# Antibody substitutions against a Pseudoalteromonas DUF3019 protein

The target was a DUF3019 domain-containing protein from Pseudoalteromonas: MCFRLALALIGTTVFPSASLAQQTTPPTHALLATPNTCVALRQGRTCYSDIELQWQVANDAAYCIREQTKQQPLHCWQGQRQGYIIVDFASPKAVRFELFPRASGETIADTEVRVQWVYTNGQKKRRWRLF

The starting antibody Fv, numbered sequentially along its heavy (H:) and light (L:) chains, was: VH: QVQLVQSGAEVKKPGSSVKVSCKASGGSFEKRYMSWVRQAPGQGLEWMGRILPSLGLANYAQKFQGRVTITADKSTSTAYMELSSLRSEDTAVYYCARLKLRVDSGGSYYYMGVWGQGTAVTVSS VL: DIQMTQSPSSLSASVGDRVTITCRASQSIDNDLSWYQQKPGKAPKLLIYAASTLQSGVPSRFSGSGSGTDFTLTITSLQPEDFATYYCQQYYNISYTFGQGTKVEIK

This is the structural model for those sequences.
Amino acid sequence: MCFRLALALIGTTVFPSASLAQQTTPPTHALLATPNTCVALRQGRTCYSDIELQWQVANDAAYCIREQTKQQPLHCWQGQRQGYIIVDFASPKAVRFELFPRASGETIADTEVRVQWVYTNGQKKRRWRLF
Amino acid sequence: QVQLVQSGAEVKKPGSSVKVSCKASGGSFEKRYMSWVRQAPGQGLEWMGRILPSLGLANYAQKFQGRVTITADKSTSTAYMELSSLRSEDTAVYYCARLKLRVDSGGSYYYMGVWGQGTAVTVSS
Amino acid sequence: DIQMTQSPSSLSASVGDRVTITCRASQSIDNDLSWYQQKPGKAPKLLIYAASTLQSGVPSRFSGSGSGTDFTLTITSLQPEDFATYYCQQYYNISYTFGQGTKVEIK
């Protein structure tokens, strides 16, 4: 529960040495896909995954999420500074999501779900000795 | 596999309220929208509204705004639709449906792929 | 609200016939349209989303086409299990709306 970007700090934070407890300054606006990678068996095949899109926003204004290439948003809300929704990802290609305030329409955060393959063009992507 | 099981049939008087339940099993409840649709006898389908249970975020069709309240109980994976100030034209079968959000490289698509069995509500004096 | 108008309201057809049902939106909805099948006493079943994308498990004799305001559902060789009522539905904006339905009856 505590690691979900729950600590909101305003301003620049200089972290101590790498071996100490990490203090994460939540961004004022954030969009995160989990997982951010969908693995398909072969290049060009549609990859299917349940993707959690998680957002954080600075105020109670209206916000939306869209795919980068589509103007119509997939999800809009108002009055929720953080939250998440599951999307059923089904793409042979990477998809980029953008978070934007409804009033301006200008992207303020984004994230990408990438598609990777075990086999590329009929060849195994991973190699093995005597395999 | 998601299954949606609704509460049983009800008979109501005009001016009263009805609250229909929809219990989800076999899948994530709180992170996906649940939608409500009704169908009067011999008539078409009407979308009533939806809820995202994790946030209690509900949206209502304009026709039902002010009379419908959609809620969810995450601990029991159950969504509820309450319709107040009932009239005879509210006699219908009421369905819950999981509203699925599909995303591909060409766009985002909402659809109702899993439906409850329906709850008949009769409003008569 | 976006009004969805289906045509025809009903039709009679024989097994093996090609059936075409149309749906018109009162404004452009791009391709944000789904088709549902409903049999008496049953909940609706999704056939097509995104105007033309066949839902998994739906027979290939069903197809959808169109964008903007005009959409078509086609059944290329009608089967006995296809006698049902068909609804289009837009999800371009809230409130989502359905067409009034098209009943396909056995001739």
């Amino acid at each position: 529960m505590c690691f979900r970007l729950a600590l909101a700090l305003i301003g620049t934070t200089v972290f101590p040495s790498a071996s100490l407890a990490q203090q994460t300054t939540p961004p004022t606006h954030a969009l995160l896909a989990t997982p951010n990678t969908c693995v398909a068996l072969r290049q060009g095949r549609t990859c299917y995954s349940d993707i959690e899109l998680q957002w954080q926003v600075a105020n109670d204004a209206a916000y939306c999420i869209r795919e980068q290439t589509k103007q119509q948003p997939l999800h809009c809300w108002q009055g929720q500074r953080q939250g998440y929704i599951i999307v059923d990802f089904a793409s042979p290609k990477a998809v980029r999501f953008e978070l934007f305030p409804r009033a301006s329409g200008e992207t303020i955060a984004d994230t990408e779900v990438r598609v990777q393959w075990v086999y590329t063009n009929g060849q195994k992507k991973r190699r093995w000795r005597l395999f | 596999q998601v299954q949606l099981v609704q509460s049983g049939a009800e008979v109501k008087k005009p001016g009263s309220s009805v609250k229909v339940s929809c219990k989800a099993s076999g899948g994530s409840f709180e992170k996906r929208y649940m939608s409500w649709v009704r169908q009067a006898p011999g008539q078409g389908l009407e979308w009533m509204g939806r809820i995202l249970p994790s946030l209690g975020l509900a949206n209502y069709a304009q026709k039902f705004q002010g009379r419908v309240t959609i809620t969810a109980d995450k601990s029991t994976s159950t969504a509820y639709m309450e319709l107040s100030s009932l009239r005879s034209e509210d006699t219908a079968v009421y369905y819950c449906a999981r509203l699925k959000l599909r995303v591909d490289s060409g766009g985002s698509y909402y659809y109702m792929g899993v439906w409850g069995q329906g709850t008949a509500v009769t409003v008569s004096s | 609200d976006i009004q969805m108008t289906q045509s025809p309201s009903s039709l009679s057809a024989s097994v093996g016939d090609r059936v075409t049902i149309t749906c018109r939106a009162s404004q452009s909805i791009d391709n944000d349209l789904s088709w549902y099948q409903q049999k008496p006493g049953k909940a609706p079943k999704l056939l097509i989303y995104a105007a033309s994308t066949l839902q998994s498990g739906v027979p290939s004799r069903f197809s959808g086409s169109g964008s903007g305001t005009d959409f078509t559902l086609t059944i290329t060789s009608l089967q006995p299990e296809d006698f049902a009522t068909y609804y289009c539905q837009q999800y371009y904006n809230i409130s989502y709306t359905f067409g009034q339905g098209t009943k396909v009856e056995i001739k």

Every structure and every effect on binding described here was predicted by computation, and none was measured.

## Round 1: H:Leu101 to Arg

H:Leu101, in CDR-H3, lay against the target's Leu74 and Val87 and made a backbone hydrogen bond with Asp88 (target residues carry no prefix). With Arg, the predicted verdict was much worse binding. The complex could not be placed reliably, perhaps because a charge was unwelcome on this hydrophobic patch. The starting antibody remained the working design.

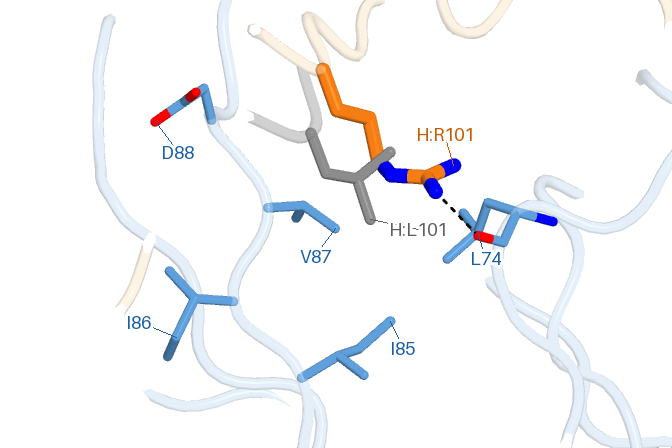
H:Leu101 (gray) to Arg (orange), with target residues including Leu74, Val87 and Asp88 in blue. Only one of the repeated predictions is pictured each time, with dashes for its possible hydrogen bonds; the description keeps to bonds found in a majority of the models.

## Round 2: H:Leu101 to Ser

The same leucine, bridging Leu74 and Val87, became Ser. Binding was expected to decrease relative to the working design, so Leu stayed. Serine kept Val87 and the backbone bond but lost Leu74, probably being too short to reach it. The contacts of H:Arg102 with Asp88 and L:Tyr92 with Gln72 also loosened.

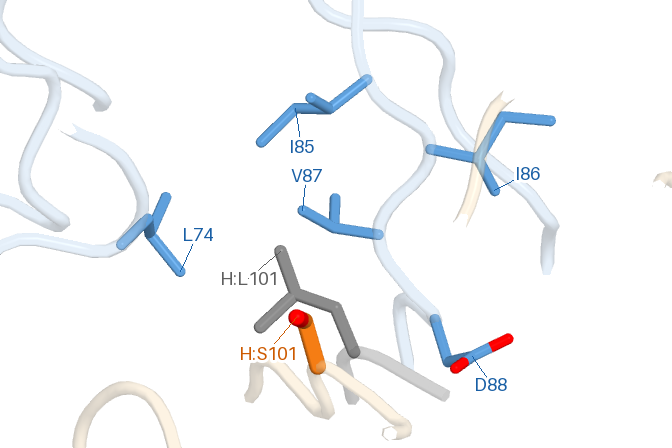
H:Leu101 to Ser, beside the target's Leu74, Val87 and Asp88.

## Round 3: H:Arg32 to Lys

H:Arg32, in CDR-H1, formed salt bridges with Asp50 and Asp88 and rested on Ile86. Weaker binding was computed for Lys, and Arg was retained. Lysine kept only the Ile86 contact. Positive charge alone apparently did not suffice, whereas the broad guanidinium group could engage both carboxylates.

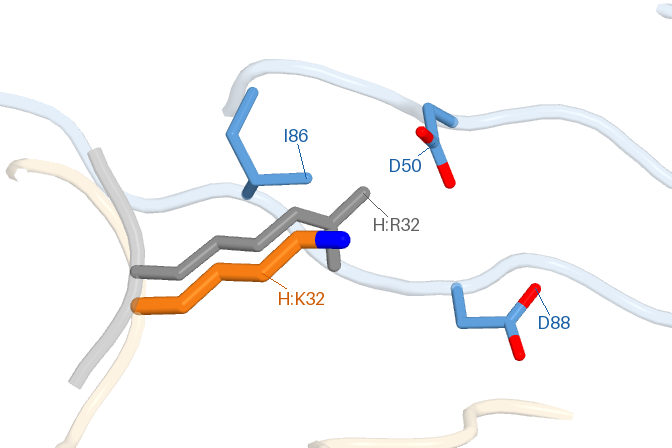
H:Arg32 to Lys, with the target's Asp50, Ile86 and Asp88.

## Round 4: H:Val103 to Trp

H:Val103 sat against Val87 and Phe97, its backbone hydrogen-bonded to those of Asp88 and Ala90. With Trp, predicted binding worsened sharply, and the substitution was dropped. No reliable bound arrangement emerged. The indole was plausibly too large for a position held so close to the target strand.

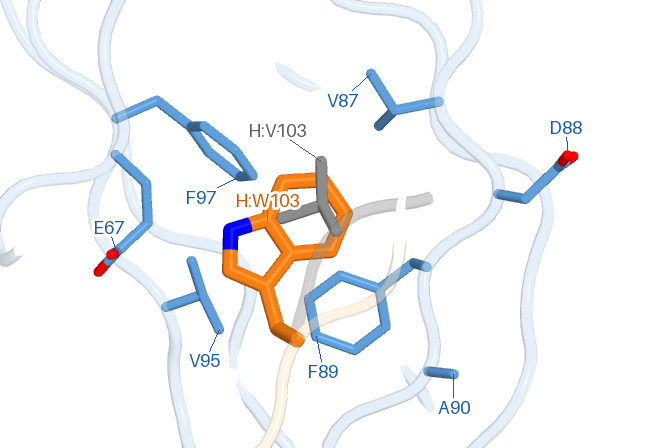
H:Val103 to Trp, among the target's Val87, Phe89, Val95 and Phe97.

## Round 5: H:Leu52 to Phe

H:Leu52, in CDR-H2, only grazed His75, Tyr84 and Ile85. With Phe, binding was expected to increase greatly, and this variant became the working design. The ring settled against His75 and Ile85, probably filling space that leucine had left open. Nearby, H:Leu55 gained contacts with Trp77 and Gln80, while H:Ser54 lost Tyr84.

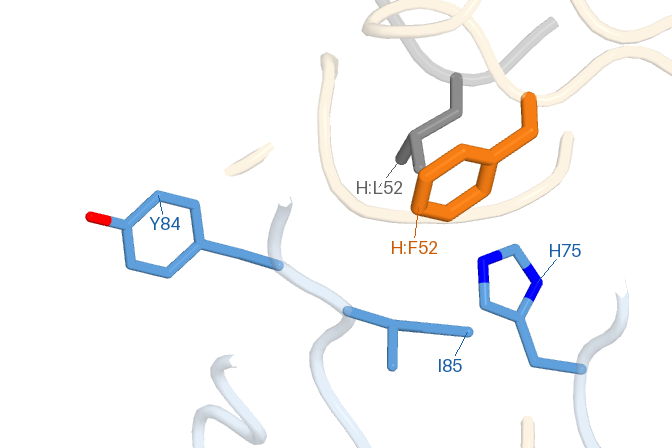
H:Leu52 to Phe, facing the target's His75, Tyr84 and Ile85.

## Round 6: H:Leu101 to His and H:Arg102 to His

H:Leu101 touched Leu74 and Val87, H:Arg102 touched Asp88 and Ala90, and both became His. The computation gave much weaker binding than for the working design, so neither was kept.

H:His101 held Val87 and its backbone bond but lost Leu74, H:His102 kept only Ala90, and a salt bridge from H:Lys100 to Asp88 disappeared. Poorer hydrophobic packing and less positive charge near Asp88 may both have mattered, but the two substitutions could not be separated.

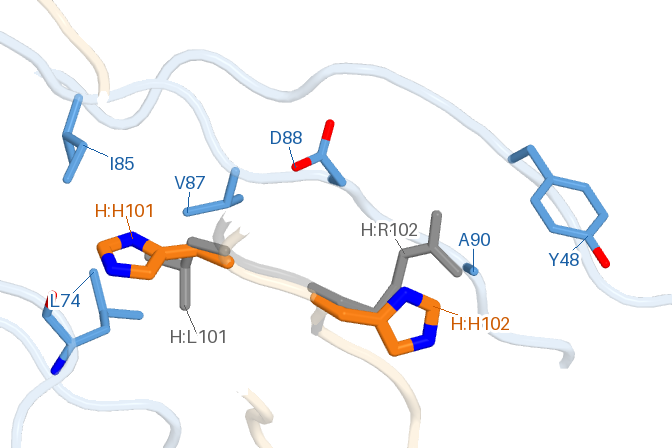
H:Leu101 to His and H:Arg102 to His, with the target's Leu74, Val87, Asp88 and Ala90.

## Round 7: H:Leu101 to Ile

H:Leu101, still on Leu74 and Val87, was exchanged for its isomer Ile. Predicted binding improved, and Ile joined H:Phe52 in the working design. It preserved both hydrophobic contacts and the backbone bond, while Asp88 traded its salt bridge with H:Lys100 for a hydrogen bond with H:Tyr111. Beta-branched residues favor extended backbones, so Ile may have steadied the pairing with the target strand.

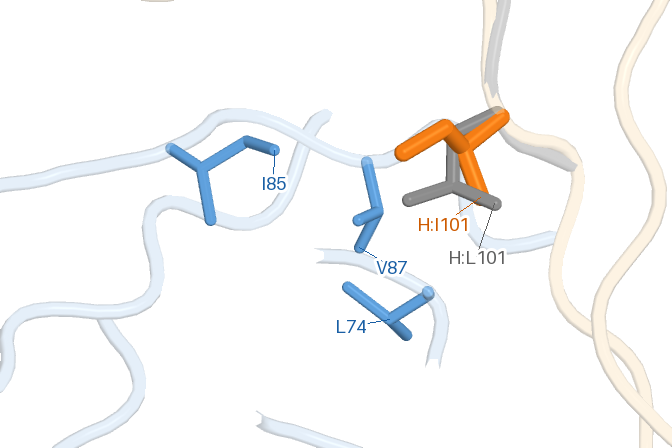
H:Leu101 to Ile, next to the target's Leu74, Ile85 and Val87.

## Round 8: H:Phe52 to Ile

H:Phe52, lying against His75 and Ile85, became Ile. Binding was expected to fall far below that of the working design, so Phe stayed. Isoleucine still reached both residues, but H:Tyr33 lost its packing against His75 and H:Leu55 lost Trp77, although H:Ser105 gained Lys93. The flat ring seemed to support neighboring contacts in a way that aliphatic side chains did not.

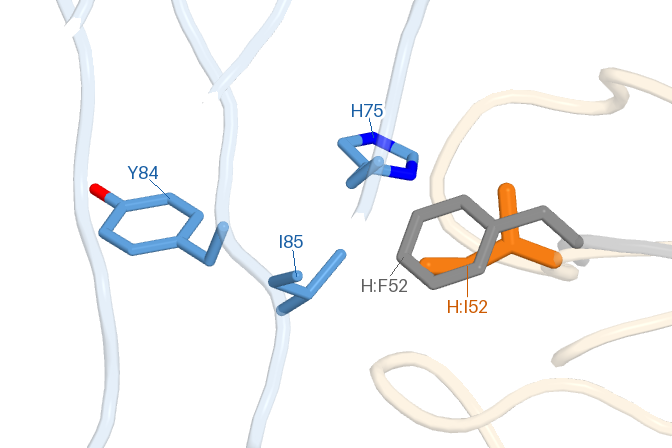
H:Phe52 to Ile, with the target's His75, Tyr84 and Ile85.

## Round 9: H:Leu55 to Ile

H:Leu55, in CDR-H2, leaned on Trp77 and Gln80. Computed binding was essentially unaltered with Ile, and Leu was retained. Isoleucine kept Gln80 and gave up Trp77, while H:Ser105 picked up Lys93. This suggested that the Trp77 contact was not decisive by itself.

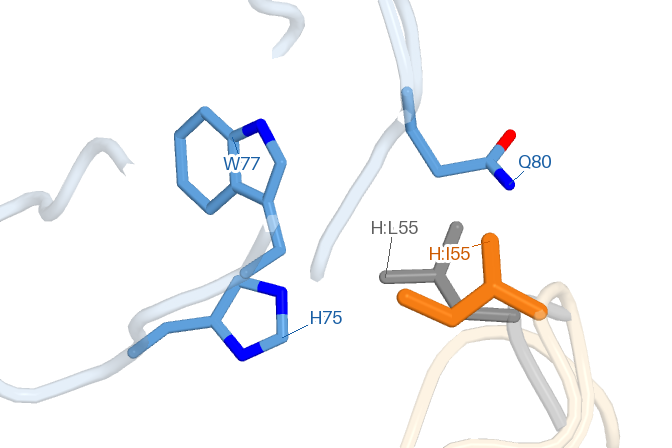
H:Leu55 to Ile, near the target's His75, Trp77 and Gln80.

## Round 10: H:Val103 to Ile

H:Val103 by now contacted Val87, Val95 and Phe97. With Ile, predicted binding held about steady, and Val stayed. Isoleucine preserved those contacts and the backbone bonds and added Phe89, and H:Ser105 again met Lys93. The site apparently had room for an extra carbon without rewarding it.

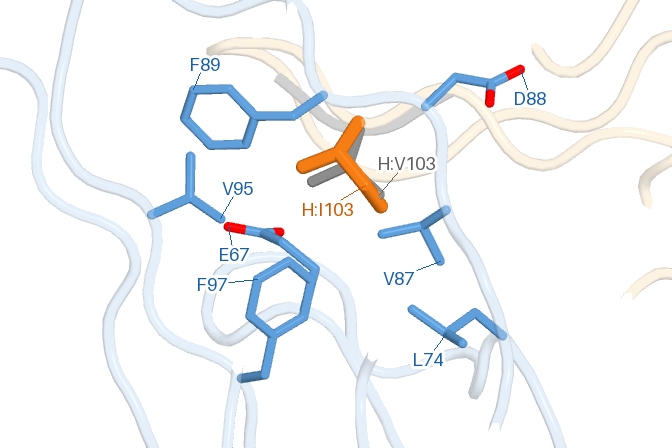
H:Val103 to Ile, among the target's Val87, Phe89, Val95 and Phe97.

## Round 11: H:Lys100 to Arg and H:Asp104 to Leu

H:Lys100, now only brushing Asp88, became Arg, and H:Asp104, at the fringe of Glu67, Ala90, Ser91 and Val95, became Leu. Binding was expected to increase, and both substitutions entered the working design.

H:Arg100 formed a salt bridge with Asp88, H:Leu104 merely skimmed Ala90, Ser91 and Val95, and H:Arg102 lost Ala90. The new bridge could have helped, as could removing a negative charge near Glu67, but neither substitution was tried alone.

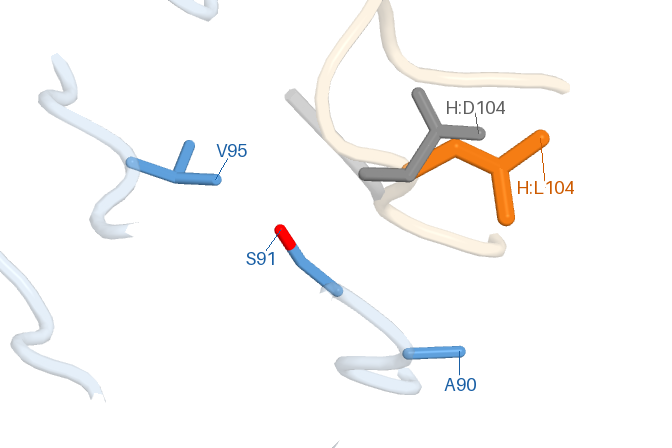
H:Asp104 to Leu, beside the target's Ala90, Ser91 and Val95.

## Round 12: H:Phe52 to Asn

H:Phe52, covering His75 and Ile85, became the small, polar Asn. Much weaker binding was computed, and Phe was kept. Asparagine made only glancing contact with His75, Tyr84 and Ile85. H:Lys31 lost its salt bridge to Glu52 and its backbone bond to Ile86, and H:Tyr33 lost Ile85, though H:Arg102 regained Ala90 and H:Tyr110 settled against Leu74. The ring therefore appeared to help seat CDR-H1 as well.

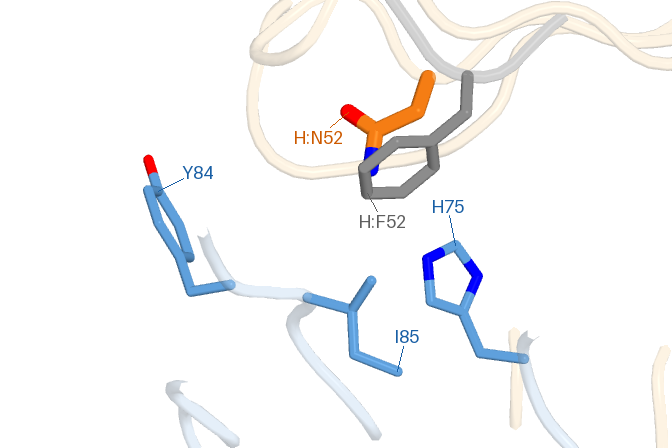
H:Phe52 to Asn, facing the target's His75, Tyr84 and Ile85.

## Round 13: H:Tyr111 to His

H:Tyr111, in CDR-H3, was hydrogen-bonded to Asp88. The predicted verdict for His was little change in binding, so Tyr remained. Histidine scarcely reached Asp88, but H:Arg102 recovered Ala90, and hydrogen bonds appeared between H:Ser105 and Thr69 and between H:Ser108 and Glu67. These may have offset the loss, or the original bond may have contributed little.

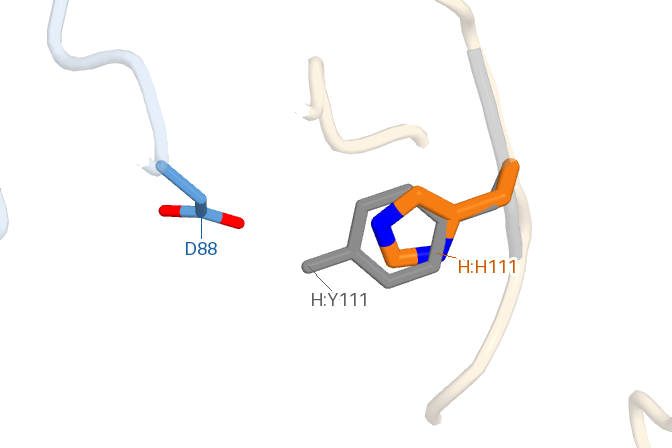
H:Tyr111 to His, with the target's Asp88.

## Round 14: L:Tyr92 to Leu

L:Tyr92, in CDR-L3, rested against Gln72 and made a backbone hydrogen bond to it. With Leu, binding was expected to stay roughly level with the working design, which kept Tyr. Leucine maintained the packing without the bond, suggesting that neither ring nor bond was essential here.

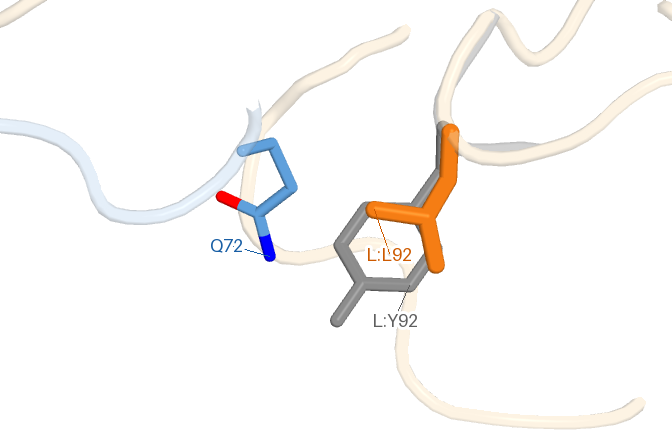
L:Tyr92 to Leu, beside the target's Gln72.

## Round 15: H:Arg102 to Tyr

H:Arg102 lay along Asp88. The computation gave weaker binding for Tyr, and Arg stayed. Tyrosine contacted Ala90 instead, H:Tyr33 lost Ile85, and H:Ser105 gained a backbone hydrogen bond to Ser91. A flexible, positive side chain probably suited the acidic Asp88 better, even without a salt bridge.

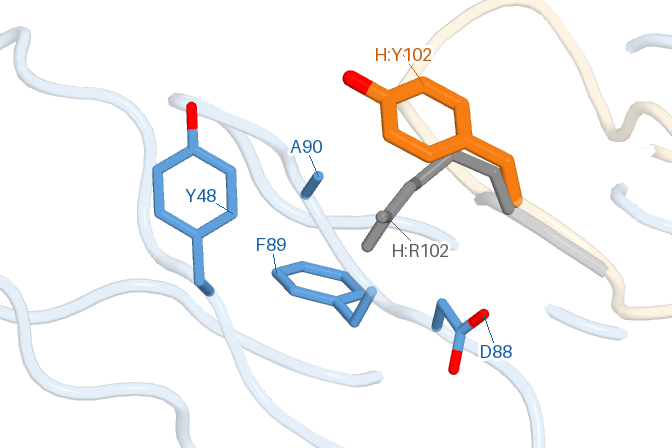
H:Arg102 to Tyr, with the target's Tyr48, Asp88, Phe89 and Ala90.

## The final design: H:Phe52, H:Arg100, H:Ile101 and H:Leu104

The best design was the one from round 11: VH: QVQLVQSGAEVKKPGSSVKVSCKASGGSFEKRYMSWVRQAPGQGLEWMGRIFPSLGLANYAQKFQGRVTITADKSTSTAYMELSSLRSEDTAVYYCARLRIRVLSGGSYYYMGVWGQGTAVTVSS VL: DIQMTQSPSSLSASVGDRVTITCRASQSIDNDLSWYQQKPGKAPKLLIYAASTLQSGVPSRFSGSGSGTDFTLTITSLQPEDFATYYCQQYYNISYTFGQGTKVEIK

It carried H:Leu52 to Phe, H:Lys100 to Arg, H:Leu101 to Ile and H:Asp104 to Leu. Its interface was modelled with confidence, and it was predicted to bind far better than the starting antibody.

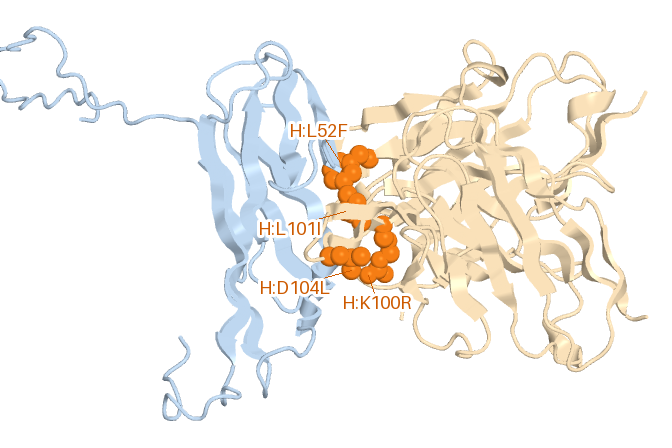
The whole final complex, with the target pale blue, the antibody pale orange and the substituted side chains as orange spheres.

## What the predictions favored

The predictions favored a CDR-H3 that paired its backbone with the target strand at Asp88 and Ala90 and laid medium-sized hydrophobic side chains alongside. Ile was best at H:101, over Leu74 and Val87, and Val or Ile suited H:103, against Val87, Val95 and Phe97. In CDR-H2, the aromatic H:Phe52 over His75 and Ile85 gave the largest predicted gain.

Around the acidic Asp50 and Asp88, Arg was preferred at H:32 and H:102, while H:Arg100 was supported only in combination with H:Leu104. H:55, H:111 and L:92 each tolerated the one alternative tried. The changes to avoid were polar or charged residues at H:101, a side chain as bulky as Trp at H:103, loss of the ring at H:52, and replacement of the arginines at H:32 or H:102.